Researcher: This site on Streptococcus 6-phosphogluconolactonase mixes aromatic rings with acidic and basic side chains, much of it on loops. How does an antibody Fv cover the rings while satisfying the polar groups between them?

The target sequence is: MSQLLTFDISKRTFSSITLEHSSPSAIYPLKDKNLLFIEHTDYQFSPISFTIYNAETGEQVFHSLKELNPRPHYLEHVHQMDNRRLMIIFSDTLIIYDLQTKKITNKTSLSEDYVSGIWVNP

The starting Fv is: VH: QVQLQQSGGGLVQPGGSMKIFCAASGFTFSDYYMDWVRQSPEKGLEWVAEIYTKEYDSETYYAESVKGRFTITRDDSKSRMSLQMNSLRAEDTGIYYCSGGAGIDEYWGQGTTVTVSS VL: DIQLTQTPLSLPVSLGDQASISCRSSQSLGRLSGNNYLHWYLQKPGQSPKLLIYKASNRYSGVPDRFSGSGSGTDFTLKISSVEAEDLGVYFCSQTYKDRTFGGGTKLEIK

Computed backbone of the complex, before any changes:
Amino acid sequence: MSQLLTFDISKRTFSSITLEHSSPSAIYPLKDKNLLFIEHTDYQFSPISFTIYNAETGEQVFHSLKELNPRPHYLEHVHQMDNRRLMIIFSDTLIIYDLQTKKITNKTSLSEDYVSGIWVNP
Amino acid sequence: QVQLQQSGGGLVQPGGSMKIFCAASGFTFSDYYMDWVRQSPEKGLEWVAEIYTKEYDSETYYAESVKGRFTITRDDSKSRMSLQMNSLRAEDTGIYYCSGGAGIDEYWGQGTTVTVSS
Amino acid sequence: DIQLTQTPLSLPVSLGDQASISCRSSQSLGRLSGNNYLHWYLQKPGQSPKLLIYKASNRYSGVPDRFSGSGSGTDFTLKISSVEAEDLGVYFCSQTYKDRTFGGGTKLEIK
């Protein structure tokens, strides 16, 4: 059973959240301070899915990476572009994720074997 | 409790064929990625092949040294993985381990010896 | 293929000693996430390998805290703070940055 331990600084209290999917491997805060991007691992510790967790509402939205290239699926970058869109790069695949509809809206193959850096022009 | 039990193996002549097996118990086999890793004194530990879950269409991948000669398969209804080895060579001699994982869980079988010799 | 070079090949120790094992990769094993896809295994005589450390520094479930991993990029180290008899065997590093490859092993043995 996987747990996300949270601490409320103003109330000085702990709570724990049971994650719906096991094997979380990394947690990435997003520009919206209430949102966490949580990646989940497969055998060999490669990411195979992610969860968007909203700390304000408690909502967990899970996405499997089964429709991407299955090997390798390493998180290269996650960036919240604005109030609605995440840019996510898994290996050579760029994904735009819509936070409002909770769906992947674009999937683009990059021509590189891996990405070493990303800059997003405001 | 959790167990990967291997069977098969033994002596085979160069150019021959052999099939080895890995039977799982104590976990939901269909959720686990599975692979074969072999060990020899000359090459140490060497990954051989892997097979993904049904969620990934049970996709298979092979080390270059065995591609075209070995075939990995799984039968989720029997909780079993197999490795069909054809056109065997002396350098295929070794202890073959099955292993599998899901998330951060990882299990290994006990190993089975394959000897390719005249 | 990504090559992993372990040193030393043999490490004689007395029980209670600190032990340190190095693994060097032919290329960086780090991803933009900051994760390094280098793992450590122990193989005891007559047994299959068992995972100790994953992603450079994370102890696998049930592994004692005397084991620690460190390093990034191409250079990685496994340390055992106080060797016990159950720690004897052959240690392998392994990478999953691309495919799966293993180091040649380091035998931890009694002086």

Modeller: Every structure and binding verdict here comes from computation, not experiment. H: and L: mark the antibody's heavy and light chains, each numbered sequentially, and unprefixed residues are the target's. Each mutant is compared with the parent sequence, the best design so far.

Researcher: With L:Ser33Gln in CDR-L1, is binding tightened or loosened?

Modeller: Tightened, by the look of the prediction. The serine only grazes Tyr28, and the glutamine finds no consistent partner. However, the pose shifts: H:Tyr52 gains a hydrogen bond to Arg71, and L:Tyr97 rests against Tyr74, hydrogen bonding to it in place of the L:Thr96 backbone. The benefit seems indirect. This becomes the parent sequence.

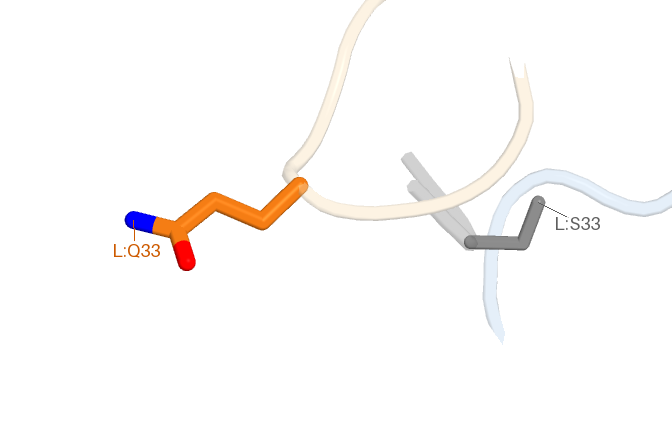
L:Ser33Gln, with the old binder laid onto the new pose and no target residue near enough to draw; close-ups show old side chains gray, new ones orange and target residues blue. The close-ups each come from a single predicted structure, whose polar contacts are dashed; the text follows the consensus of the predictions, so the two can differ.

Researcher: Is the CDR-H1 mutant H:Asp35Leu a weaker or stronger partner?

Modeller: Weaker, the model suggests. The aspartate hydrogen bonds to Tyr43 and Gln44, which a leucine side chain cannot do, and the mutant has no reliable placement. This spot probably needs a polar acceptor, so the aspartate stays.

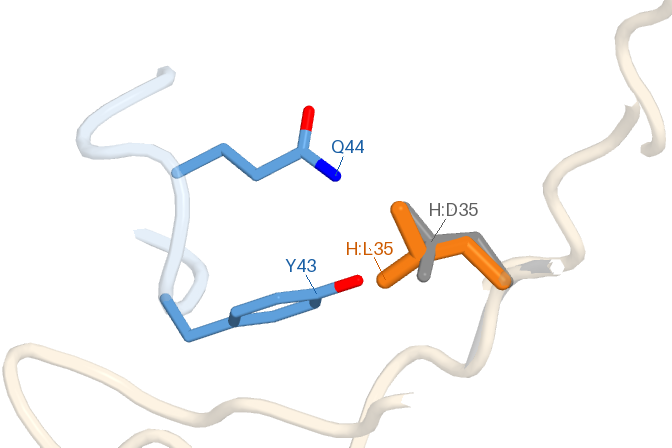
H:Asp35Leu laid onto the earlier pose, with Tyr43 and Gln44.

Researcher: Any binding penalty from H:Tyr56Met + L:Tyr37Phe, in CDR-H2 and CDR-L1?

Modeller: None predicted, and no bonus either. The methionine keeps the tyrosine's contact with Ile48 and also reaches Ser64. The phenylalanine lies against Phe45 and Tyr74, as its predecessor does. Nonpolar contact is preserved, which may explain the tie. The parent sequence stands.

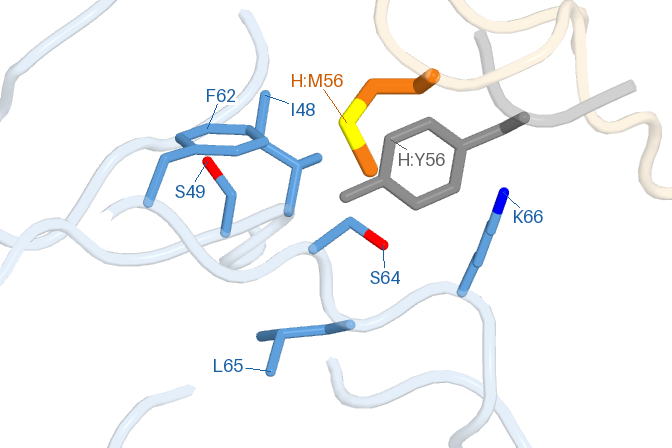
H:Tyr56Met with nearby target residues, including Ile48, Phe62 and Ser64.

Researcher: Does H:Gly101Glu in CDR-H3 tighten or loosen binding?

Modeller: It loosens it, as modelled. The glycine just brushes Tyr43, and with glutamate the complex is uncertain. A long, charged side chain may not fit beside that ring. The glycine is kept.

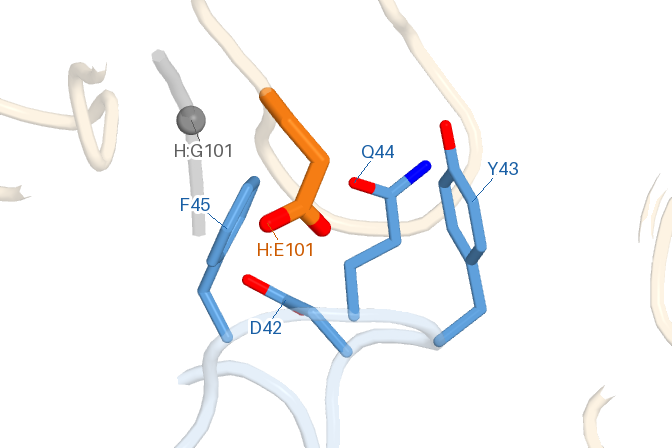
H:Gly101Glu with Asp42, Tyr43, Gln44 and Phe45.

Researcher: Is H:Ala102Glu + L:Tyr37Glu, in CDR-H3 and CDR-L1, weaker or stronger?

Modeller: Far weaker in the prediction, so it is dropped. The alanine sits at the edge of Ser23, Thr41 and Tyr43, while the tyrosine meets Phe45 and Tyr74. No dependable pose emerges. Burying carboxylates near those rings could be costly, but neither replacement can be blamed separately.

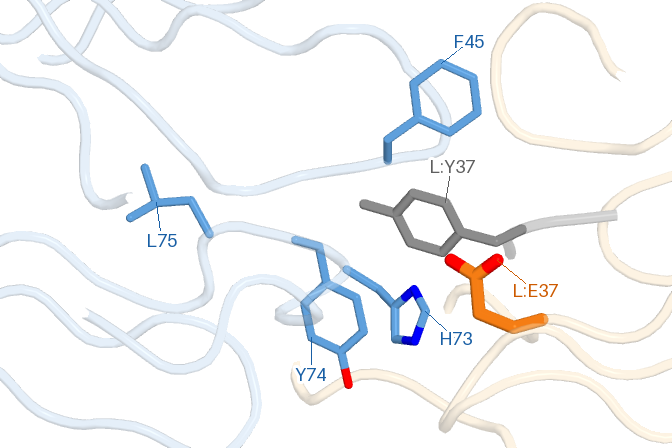
L:Tyr37Glu with Phe45, His73, Tyr74 and Leu75.

Researcher: Any penalty from H:Asp105Asn in CDR-H3?

Modeller: Yes, a large predicted one. The aspartate hardly meets Tyr43, yet its neutral look-alike leaves the binding geometry unresolved. Target contacts don't explain this, and the parent sequence is unchanged.

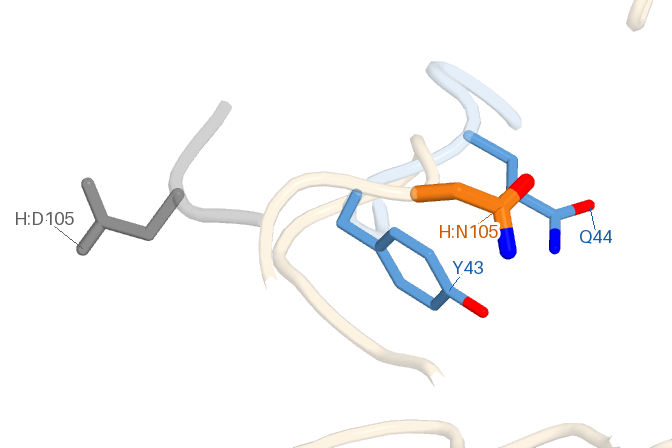
H:Asp105Asn laid onto the earlier pose, with Tyr43 and Gln44.

Researcher: With H:Gly101Asp, is binding tightened or loosened?

Modeller: Greatly loosened, going by the model, and again there is no trustworthy pose. Shortening the acid is no remedy beside Tyr43, so length alone is unlikely to be glutamate's problem. The glycine remains.

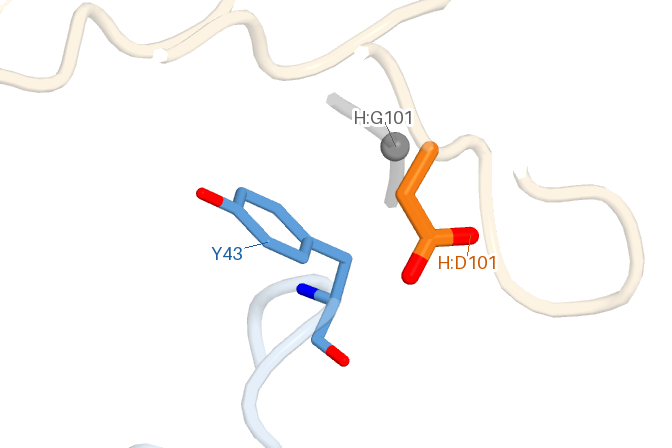
H:Gly101Asp beside Tyr43.

Researcher: Is the CDR-H3 mutant H:Gly103Asp a weaker or stronger partner?

Modeller: Weaker, it appears from the calculation. The glycine forms a main-chain hydrogen bond with the Thr41 backbone, whereas the mutant cannot be placed with confidence. Such a close approach may leave no room for aspartate. It is not adopted.

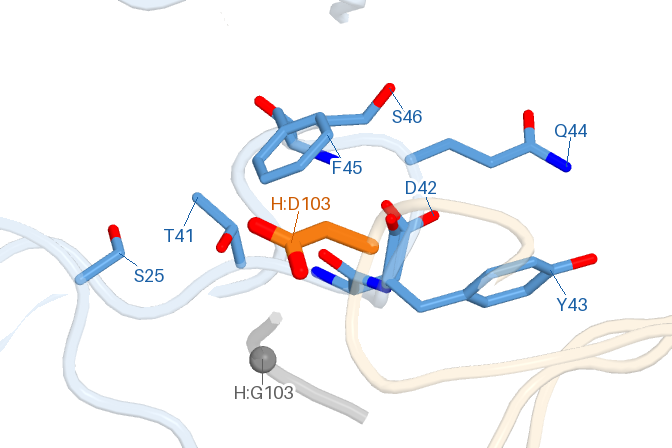
H:Gly103Asp laid onto the earlier pose, with target residues including Thr41, Asp42 and Tyr43.

Researcher: Does H:Asp105Ser carry a penalty?

Modeller: Yes, a heavy one is predicted, and the docking is again unsettled. Serine and asparagine both remove the charge from a residue that scarcely reaches Tyr43. Perhaps the carboxylate holds CDR-H3 in shape. The aspartate is retained.

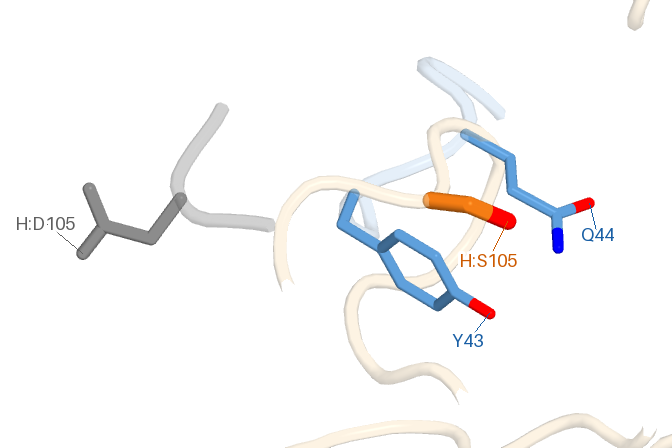
H:Asp105Ser laid onto the earlier pose, with Tyr43 and Gln44.

Researcher: Does L:Lys98Ser in CDR-L3 tighten or loosen binding?

Modeller: It tightens it, according to the model. The lysine skims His73 and Glu112, and the serine only His73. Elsewhere, L:Gln33 now touches and hydrogen bonds to His77. Shedding a long, little-used side chain may let the light chain settle better. This is the new parent sequence.

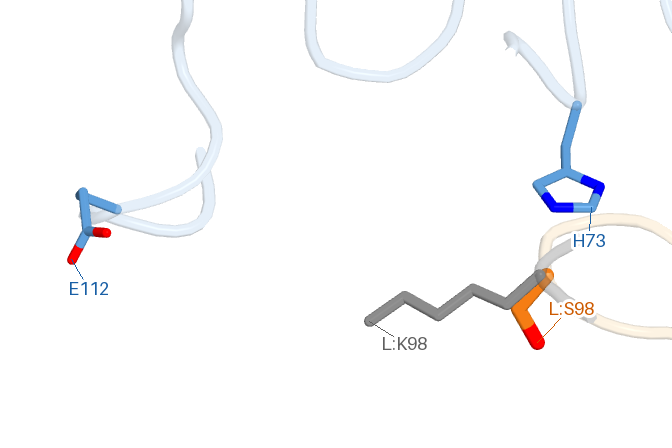
L:Lys98Ser with His73 and Glu112.

Researcher: Is H:Tyr33Phe + L:Tyr37Phe, in CDR-H1 and CDR-L1, weaker or stronger?

Modeller: Stronger, the prediction indicates. H:Phe33 keeps the tyrosine's contacts with Asp42, Tyr43 and Ile48. L:Phe37 keeps Tyr74 but gives up Phe45 and a hydrogen bond to the Leu75 backbone. H:Glu55 gains contact with His21 and hydrogen bonds to Ser22, while H:Tyr56 loses its bond to the Ile48 backbone. Both hydroxyls seem dispensable, though neither replacement earns the credit alone. Both enter the parent sequence.

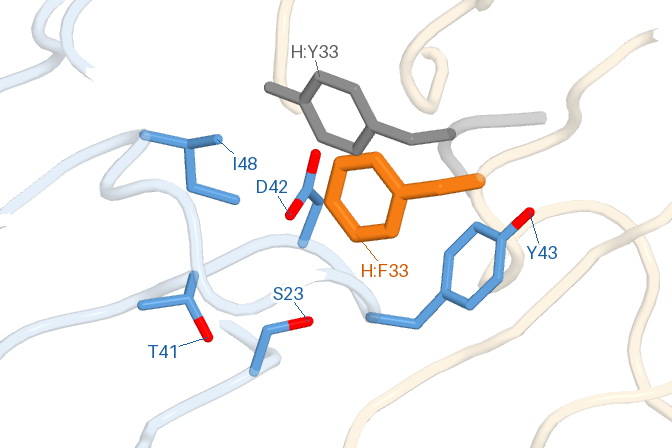
H:Tyr33Phe with Ser23, Thr41, Asp42, Tyr43 and Ile48.

Researcher: Any penalty from L:Tyr54Ser in the framework?

Modeller: None is computed, nor any bonus. The tyrosine leans on Phe45, while the serine has no lasting contact, and hydrogen bonds to Gln44 and Glu76 disappear elsewhere. The contacts don't show why these losses are tolerated. The parent sequence keeps its tyrosine.

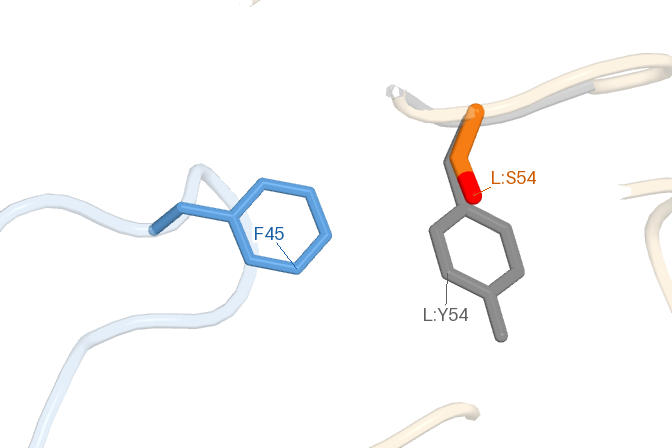
L:Tyr54Ser beside Phe45.

Researcher: With L:Tyr97Val in CDR-L3, is binding tightened or loosened?

Modeller: Tightened, as modelled. Valine gives up the tyrosine's hydrogen bond to Tyr74 but still nestles against it. L:Leu32 gains Tyr28 and Leu75, and L:Gln33 bonds to the Ile27 backbone, although the bonds from H:Asp35 to Gln44 and from L:Leu32 to Glu76 go. The smaller side chain may let CDR-L1 seat more snugly. Valine joins the parent sequence.

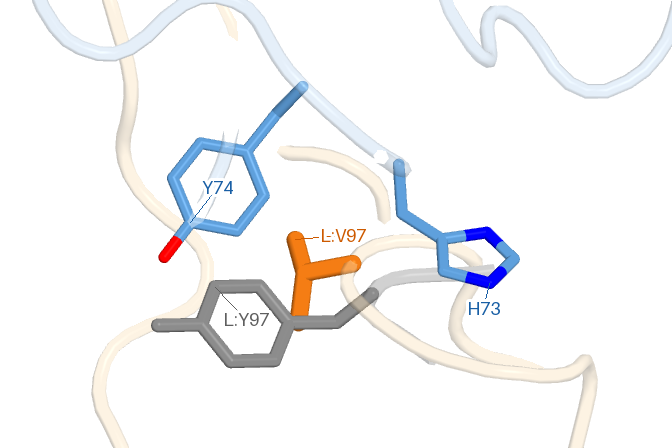
L:Tyr97Val with His73 and Tyr74.

Researcher: Is H:Gly101Val a weaker or stronger partner?

Modeller: Much weaker, the model says, so it is set aside. Valine makes fuller contact with Tyr43 than glycine does, and H:Tyr52 gains Asp42. But H:Phe33 loses its contact with Tyr43, and H:Ser99 its hydrogen bond to it. Since acidic and nonpolar replacements all do worse, this position probably needs glycine's small size or backbone flexibility.

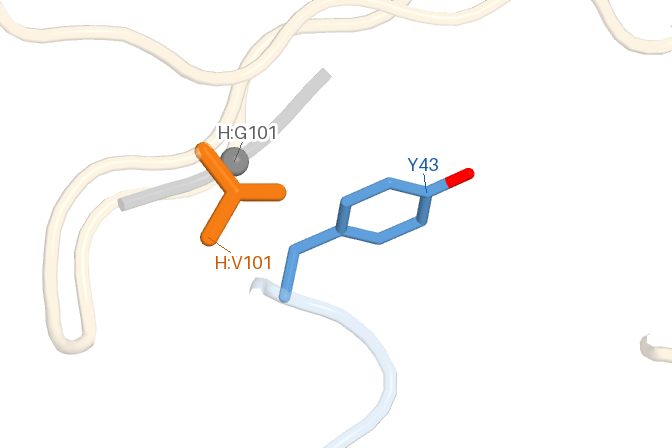
H:Gly101Val beside Tyr43.

Researcher: Which design comes out best overall?

Modeller: The one with H:Tyr33Phe + L:Ser33Gln + L:Tyr37Phe + L:Tyr97Val + L:Lys98Ser. It is predicted to bind far better than the start, with a confidently modelled interface.

Its sequence is: VH: QVQLQQSGGGLVQPGGSMKIFCAASGFTFSDYFMDWVRQSPEKGLEWVAEIYTKEYDSETYYAESVKGRFTITRDDSKSRMSLQMNSLRAEDTGIYYCSGGAGIDEYWGQGTTVTVSS VL: DIQLTQTPLSLPVSLGDQASISCRSSQSLGRLQGNNFLHWYLQKPGQSPKLLIYKASNRYSGVPDRFSGSGSGTDFTLKISSVEAEDLGVYFCSQTVSDRTFGGGTKLEIK

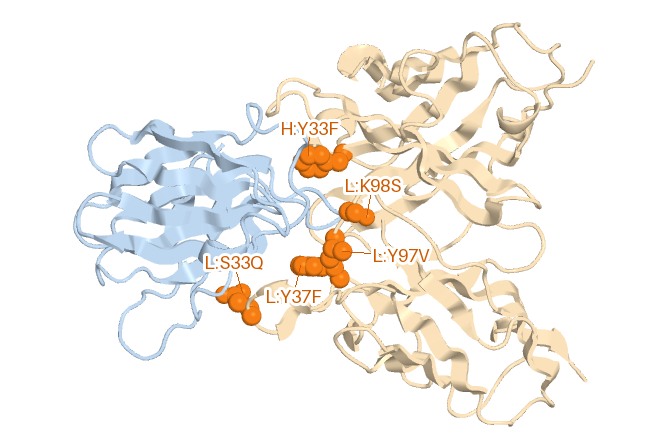
The final complex, with the target pale blue, the binder pale orange and side chains that differ from the start as orange spheres.

Researcher: So what does this target want from a binder?

Modeller: The predictions favor a close fit around the loop from Asp42 to Phe45. Tyr43 takes a ring at H:Phe33 and hydrogen bonds from H:Asp35 and H:Ser99. Gln44 takes polar partners at L:Thr96 and L:Arg100, and Phe45 meets L:Phe37, L:His39 and L:Lys55. Nonpolar L:Val97 and L:Leu32 cover Tyr74, Leu75 and Tyr28, with L:Gln33 bonding to the backbone nearby and a small L:Ser98 beside His73.

Opposite charges complete the modelled interface: H:Glu50 and L:Asp99 pair with Arg71, H:Asp57 and H:Glu59 with Lys66, and L:Arg31 with Glu76.

The predictions argue against side chains at H:Gly101, an acid at H:Gly103, the paired glutamates at H:Ala102 and L:Tyr37, leucine at H:Asp35, and neutralizing H:Asp105. They favor leaving CDR-H3 intact, even where it makes little direct contact.